# Mutating a nanobody against a DUF357 protein

The target is a DUF357 domain-containing protein from a Candidatus Aenigmatarchaeota archaeon.

Target sequence: MESELRKETEKWLGKIREEIREIEVLDKERDGMIENIRAYVKDCEYFLKGNDLIRAFESVIWAWSWIEILKELKIIRG

Starting nanobody: EVQLVESGGGLVRAGGSLRLSCAASLRGFSPRNYVIGWFRQDPGKEREFVAAIFMYPDSTSYPDSVKGRFTISKDNARNAVYLQMNNLKPEDTAVYYCAVLEPVPGSPRPSRYWGQGTQVTVSS

Folding the sequences together gives this model.
């Protein structure tokens, strides 16, 4: 249902905004990678405004997956 | 389809050097959307991160335990990634794995693709 996808997308958007605020960058030379994550979060916000819920959801989940990759590579801690 | 094949492992004395190679077939992958790395594993332990190279931005990352001794590099023409290991120590003895980490559309958990591994043994 459209309502459920919007709620789920907004939940993840809230989660990732909090996660980004809590991130400790362990490799300072890699700050640019965090900016890529911020760009994906902005893509989510853009698609939400346009009522493109599928792309909004994919954008925020994509951003989260990159956070998980950066943690595994010890670039960030959170 | 992902195929990763490591080579270059072997037996070497402490203080020596080895160069590992990873032949990577990454058909269908966008260069901006994955990272290639090296991990190693002692028997009975979890795999340990050793080195990563990002395609975008073009950069590398290492944990403190190997920084200054190990260098990851790539050769895009050969679809290969290398790990140059210098000043090897017995503690570097492990099976070394090449890996690709990639976000998966619709999933908060990235995919991890592993090669079969190559043994590195550093004797005293």

The site is mostly helical. A hydrophobic stretch of the target, including W62, W66, I69 and L73, is bordered by the acidic E58, E68 and E72 and by the loop residues D27 and R30. The nanobody's third binding loop, CDR3, lies along the helix carrying target W62 and I69. CDR1 also touches target W62, CDR2 reaches target D27, R30 and M33, and two framework phenylalanines cover target L73.

Residues are numbered sequentially along each chain rather than by an antibody scheme, and all mutations are in the nanobody. Every structure and outcome here comes from computation, not experiment. Each variant is made from, and compared with, the best design so far, called the working design.

## S61L/L101T

What happens with a leucine at 61 in CDR2 and a threonine at 101 in CDR3? The pair is predicted to be deleterious. In the starting nanobody, S61 hydrogen-bonds to target D27 and rests against I75, while L101 covers target I69 and E72. The variant cannot be placed reliably on the target, and either mutation could be responsible.

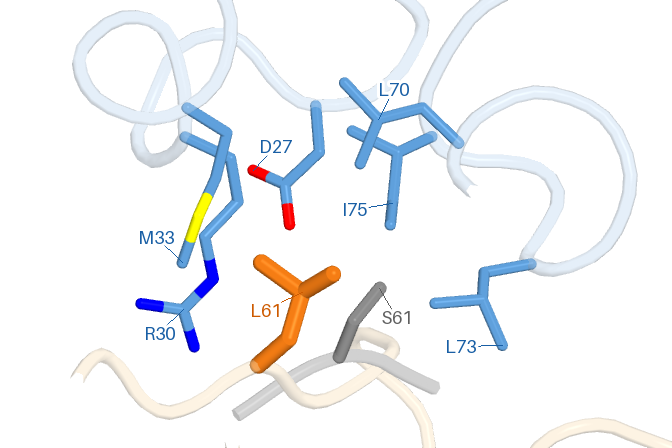
S61L near target D27, R30 and I75, with the old side chain in gray, the new one in orange and target residues in blue. The close-ups each come from a single predicted structure, whose polar contacts are dashed; a bond that most other predictions lack is treated as absent in the text.

## V104T/R112Y

How does CDR3 respond to a threonine at 104 and a tyrosine at 112? This change is predicted to be beneficial, and it becomes the working design. V104 only grazes target W62 and S65, and T104 grazes just S65. Y112 lies against target E72 as the arginine does, but without the salt bridge. Nanobody S59 also loses its hydrogen bond to target R30, so the contacts do not explain the gain.

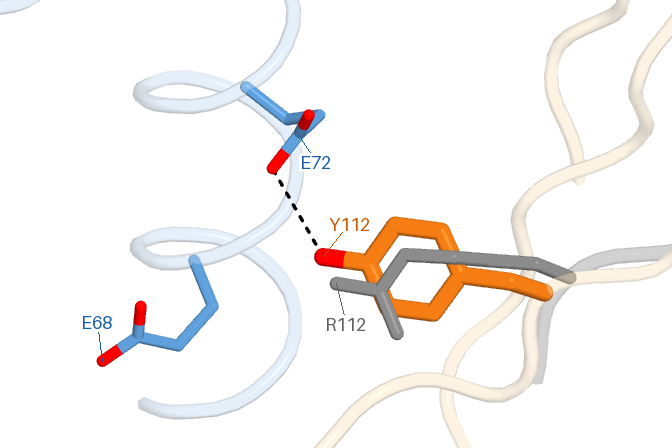
R112Y beside target E68 and E72.

## S61A

Can alanine stand in for serine at 61 in CDR2? The mutation is predicted to be strongly deleterious. Alanine lacks the hydroxyl that bonds to target D27, and no dependable binding arrangement emerges. Since so little else changes, that hydrogen bond is probably an important anchor.

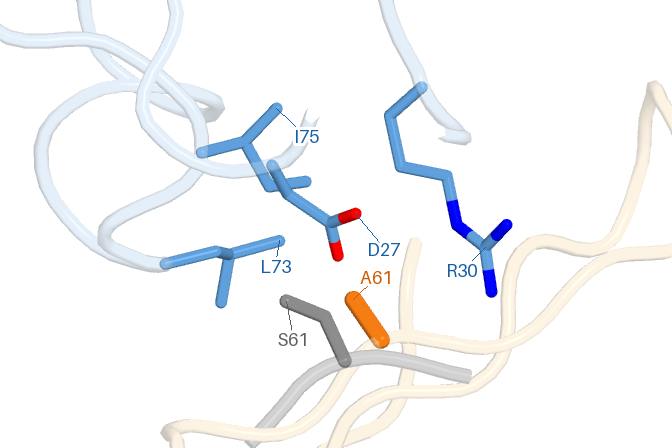
S61A with target D27, R30 and I75.

## P103W/P105W

What if two CDR3 prolines become tryptophans? The predicted effect is severely deleterious. P103 sits among target W62, W66 and I69, and P105 leans on the same W62. With two much larger rings, the nanobody's position becomes uncertain. Crowding or a change in loop shape could account for that.

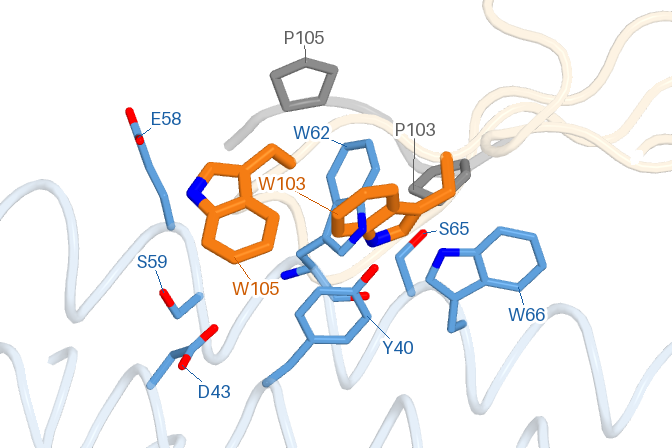
P103W/P105W overlaid on the working design's pose, near target E58, W62 and W66.

## Y112S

Does it matter if the tyrosine at 112 in CDR3 shrinks to serine? The swap is predicted to be neutral, and the working design keeps Y112. Serine gives up the contact with target E72, as does nanobody F39, and CDR2 loses hydrogen bonds to target R30 and D27. The tyrosine ring appears dispensable, though the contacts leave it unclear why these losses cost so little.

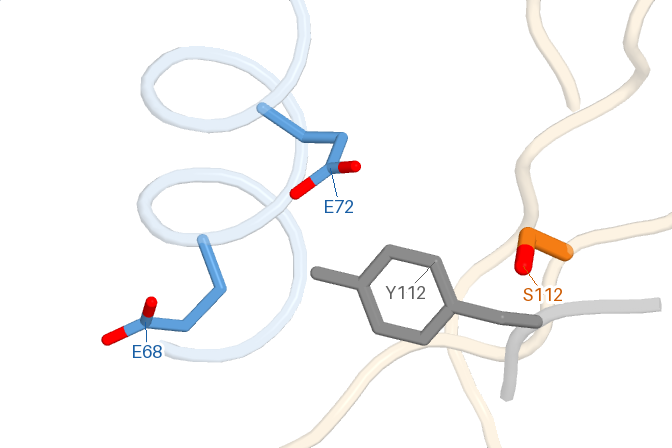
Y112S next to target E68 and E72.

## Y34F/S61L

How does a phenylalanine at 34 in CDR1 combine with leucine at 61? Together they are predicted to be strongly deleterious. Y34 only brushes target W66, whereas S61 supplies the bond to target D27. The modelled complex is too uncertain to read, but the S61A result makes the loss of serine the likelier cause.

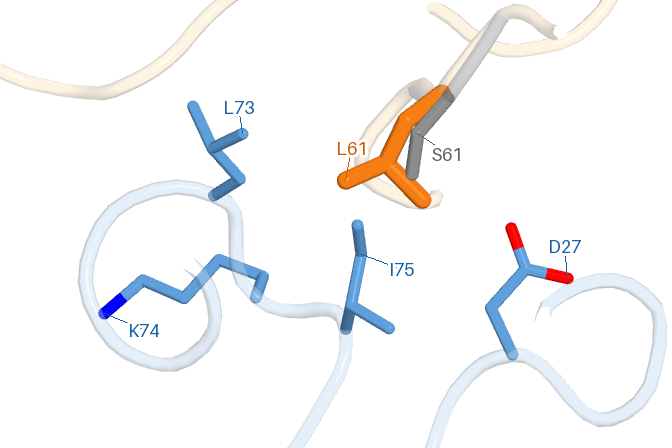
S61L superimposed on the working design's pose, with target D27, L73 and I75.

## N33W/P110T

What about tryptophan at 33 in CDR1 with threonine at 110 in CDR3? The prediction is sharply deleterious. N33 touches target W62, and P110 lies over target E68 and I69. One mutation adds bulk and the other frees the backbone, but without a trustworthy placement their effects cannot be traced.

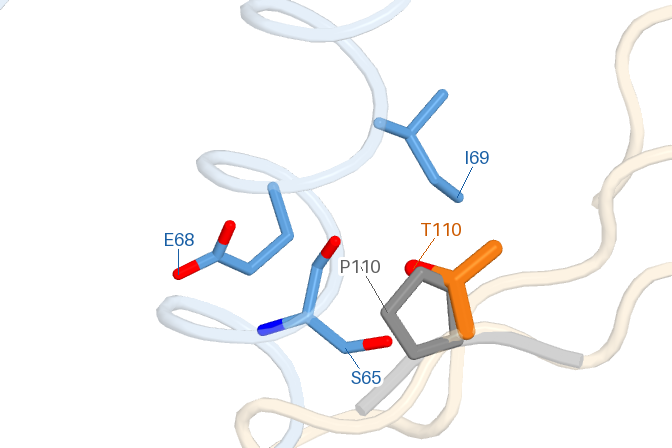
P110T laid onto the working design's pose, beside target S65, E68 and I69.

## P103W/Y112N

What comes of pairing tryptophan at 103 with asparagine at 112? This CDR3 variant is predicted to be strongly deleterious, and it finds no clear seat on the target. Position 112, next to target E72, has already tolerated a small polar residue. Suspicion therefore falls on W103, which may not fit where proline meets target W62, W66 and I69.

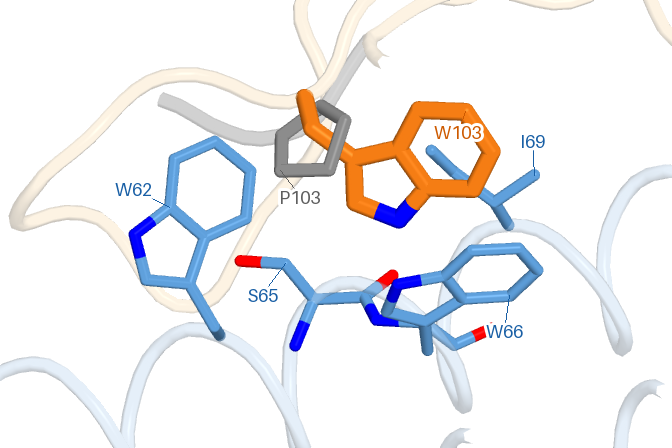
P103W among target W62, S65, W66 and I69.

## P105L/R109K

How do leucine at 105 and lysine at 109 fare in CDR3? They are predicted to be deleterious. Residue 105 shifts from target W62 to E58, trading an aromatic partner for a charged one that probably suits leucine less. Nanobody P108 also loses target I61. Residue 109 just skims target S65 in both forms, although its share in the result is not isolated.

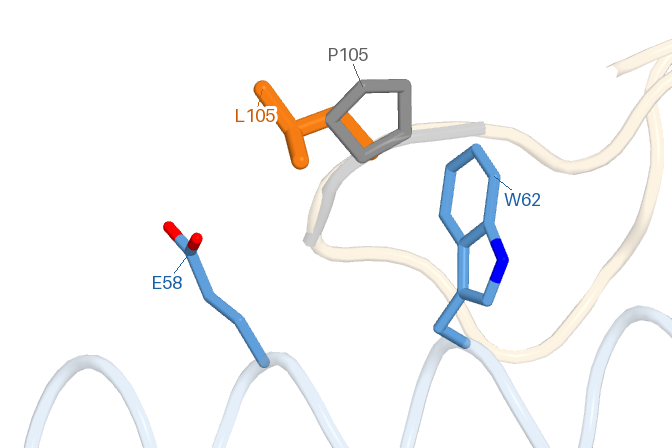
P105L with target E58 and W62.

## P105Y/G106Y

What do neighboring tyrosines at 105 and 106 do to CDR3? The pair is predicted to be beneficial and is carried forward. Y105 retains the proline's contact with target W62 and adds E58, plausibly because a ring with a polar tip suits both partners. Y106, like the glycine, makes only glancing contact with target F57 and I61 at this stage. The backbone of nanobody T104 also gains a hydrogen bond to target S65.

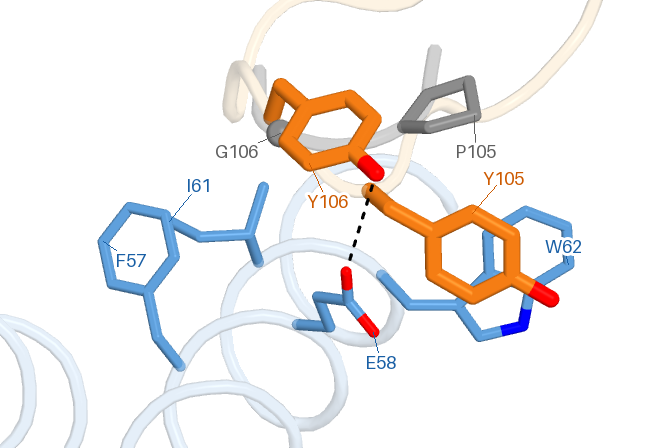
P105Y/G106Y alongside target F57, E58, I61 and W62.

## F54V/P108L

What follows from valine at 54 in CDR2 and leucine at 108 in CDR3? The outcome is predicted to be strongly deleterious. F54 spans target M33, L73 and I75, but the shorter valine reaches only M33. L108 keeps the proline's partners, target W12, I61 and W64. Lost hydrophobic coverage at 54 is the more visible explanation, though removing the proline may matter too.

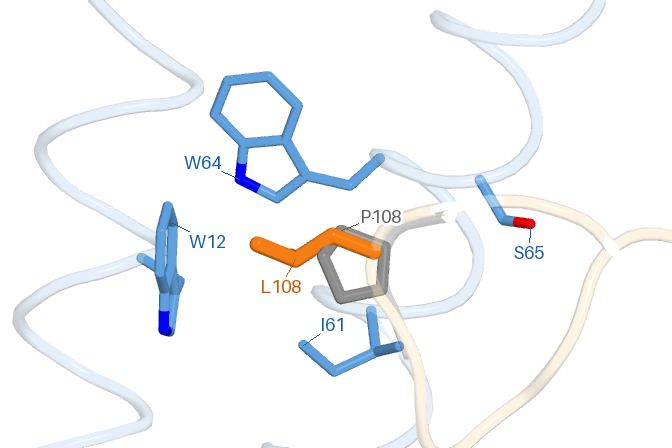
P108L against target W12, I61 and W64.

## S59G/P103V

And glycine at 59 in CDR2, with valine at 103 in CDR3? The combination is predicted to be beneficial, so both join the working design. Residue 59 has only marginal contact with target R30 before and after. V103 keeps target W62 and W66 and exchanges I69 for S65, and its compact nonpolar branch seems well suited to the two rings.

Elsewhere, nanobody N33 switches from packing against target W62 to hydrogen-bonding with it, F39 gains target L73, and F54 gains target R30. Nanobody F49 and A52 lose target K74 and L73, respectively.

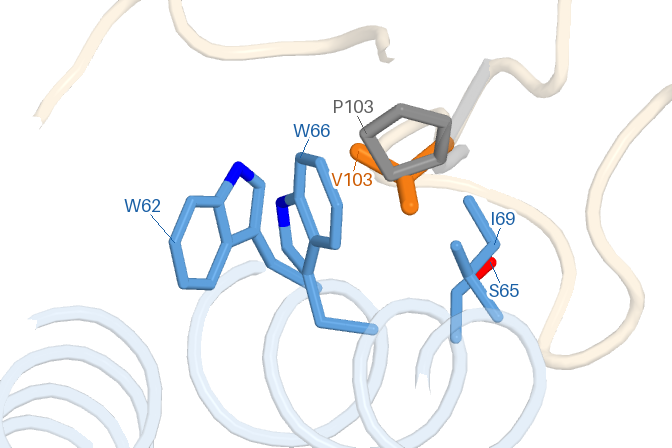
P103V with target W62, S65, W66 and I69.

## V103S/Y106W

How does CDR3 take a serine at 103 and a tryptophan at 106? This variant is predicted to be highly deleterious. S103 touches and hydrogen-bonds to target W66 but lets go of W62 and S65, while W106 only brushes target I61. Nanobody V35 and F54 also lose target W66, although a few earlier contacts return. Thinner packing around the target tryptophans may outweigh the new bond.

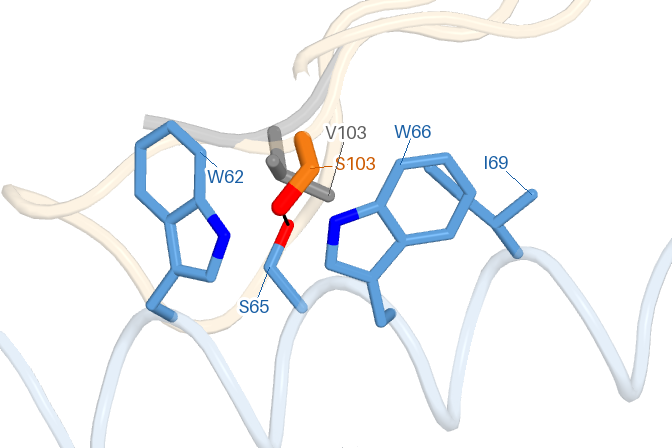
V103S near target W62, S65 and W66.

## L101F

What does an aromatic ring do at 101 in CDR3? L101F is predicted to be beneficial and enters the working design. Phenylalanine keeps the leucine's contacts with target I69 and E72 and extends to L73, apparently covering the hydrophobic surface more fully. Nanobody Y56 now meets target N36 and W62 and forms a backbone hydrogen bond to N36. The gain comes despite nanobody F39 and Y112 losing target E72.

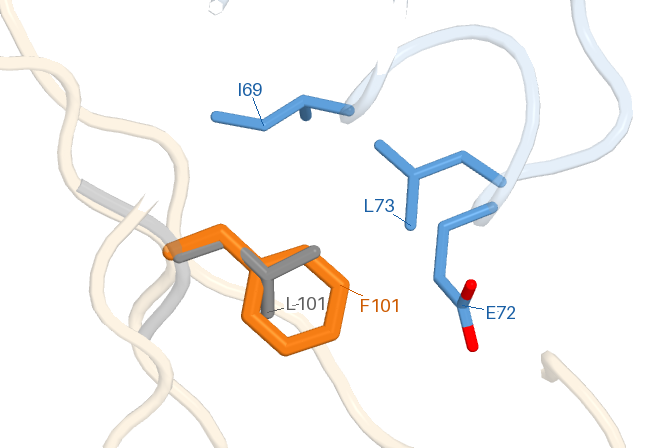
L101F beside target I69, E72 and L73.

## S61M/V103I

Is there room for methionine at 61 in CDR2 and isoleucine at 103 in CDR3? The pair is predicted to be strongly deleterious, and the complex is poorly defined. Methionine cannot reproduce the serine's bond to target D27, consistent with the other replacements at 61. Isoleucine might also crowd target W62 and W66, but this variant cannot settle that.

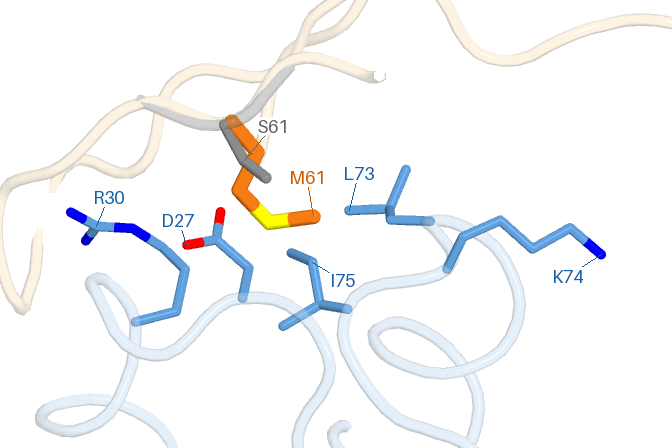
S61M overlaid on the working design's pose, near target D27, R30 and I75.

## G59S

What if position 59 in CDR2 returns to serine? The reversion is predicted to be strongly deleterious. Serine hydrogen-bonds to target R30, which glycine hardly reaches, and nanobody A52 regains target L73. However, F54 loses target R30, and Y56 loses its backbone bond to target N36. Glycine probably helps indirectly, by letting CDR2 settle where its neighbors fit better.

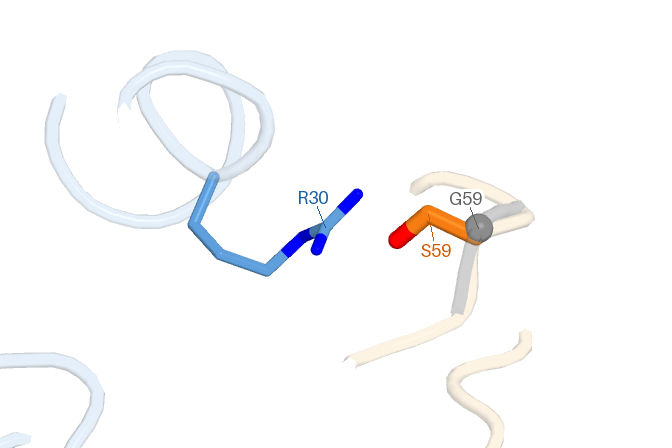
G59S next to target R30.

## V103P

And if position 103 in CDR3 returns to proline? A large deleterious effect is predicted. Proline still touches target W62 and W66, with I69 replacing S65. Some contacts reappear elsewhere, but nanobody R32 and N33 lose their hydrogen bonds to target W66 and W62, respectively. Valine may therefore matter partly for how it lets CDR1 approach.

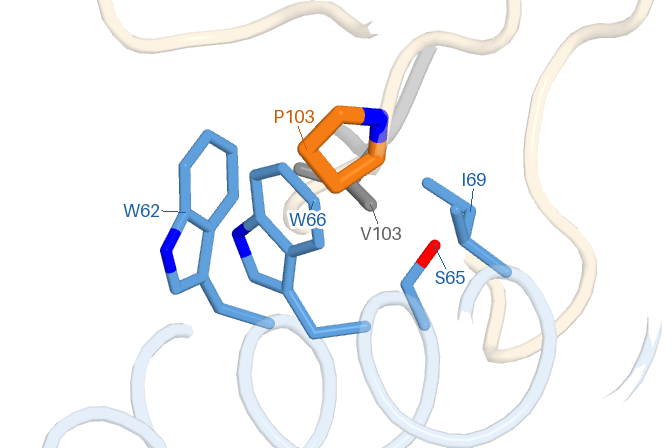
V103P among target W62, S65, W66 and I69.

## Y106G

What is the effect of removing the side chain at 106 in CDR3? It is predicted to be deleterious. In the current working design, Y106 both rests against target E58 and hydrogen-bonds to it. Glycine offers only faint contact with target F57 and I61, suggesting that the once peripheral tyrosine now contributes directly.

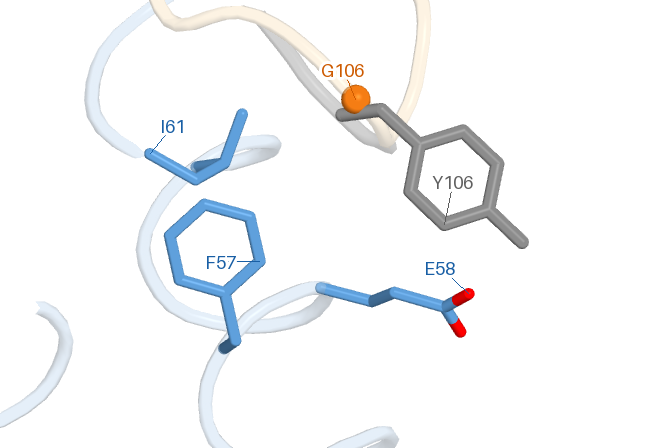
Y106G with target F57, E58 and I61.

## V103N

Can asparagine take the place of valine at 103 in CDR3? The mutation is predicted to be strongly deleterious. N103 keeps target W62, S65 and W66 and even bonds to the backbone of W62, yet nanobody Y56 loses its hold on target N36 and W62. Placing a polar amide among aromatic rings may cost more than one hydrogen bond repays.

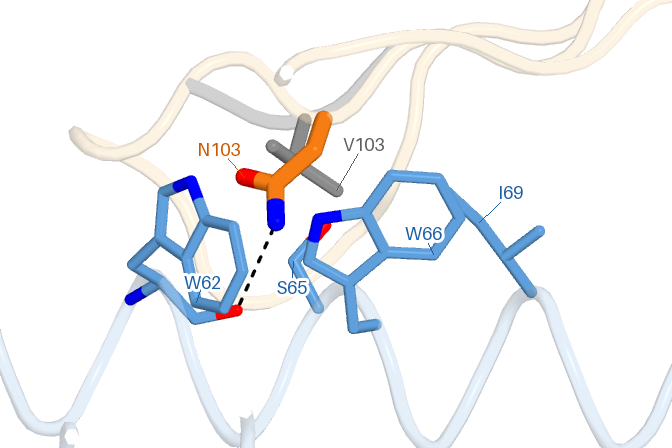
V103N beside target W62, S65 and W66.

## The final design: S59G/L101F/P103V/V104T/P105Y/G106Y/R112Y

The best design is the one reached with L101F. It is predicted to be far better than the starting nanobody, and its interface is modelled with confidence.

Final nanobody: EVQLVESGGGLVRAGGSLRLSCAASLRGFSPRNYVIGWFRQDPGKEREFVAAIFMYPDGTSYPDSVKGRFTISKDNARNAVYLQMNNLKPEDTAVYYCAVFEVTYYSPRPSYYWGQGTQVTVSS

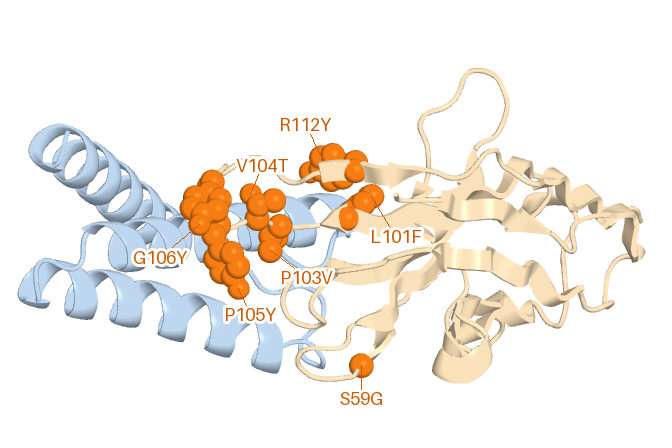
The whole final complex, with the target in pale blue, the nanobody in pale orange and the side chains that differ from the start as orange spheres.

## What this target wants from a binder

The predictions favor well-fitted nonpolar side chains at the center of the site. Nanobody position 103 does best with a compact valine against target W62 and W66, and 101 with a phenylalanine across target I69, E72 and L73. Nanobody F54 spans the patch from target M33 to I75, and P108 and P110 extend the CDR3 contact, although none of these three is tested alone.

At the edges, the predictions favor serine at 61 for its bond to target D27, tyrosines at 105 and 106 by target E58, and glycine at 59, probably for the shape it allows CDR2. Position 112 appears more forgiving.

They argue against replacing S61, putting proline, a polar residue or probably a bulky ring at 103, and shortening F54 while replacing P108. An added hydrogen bond is not enough to justify a mutation: G59S and V103N each make one, yet both lose contacts elsewhere and are predicted to be strongly deleterious.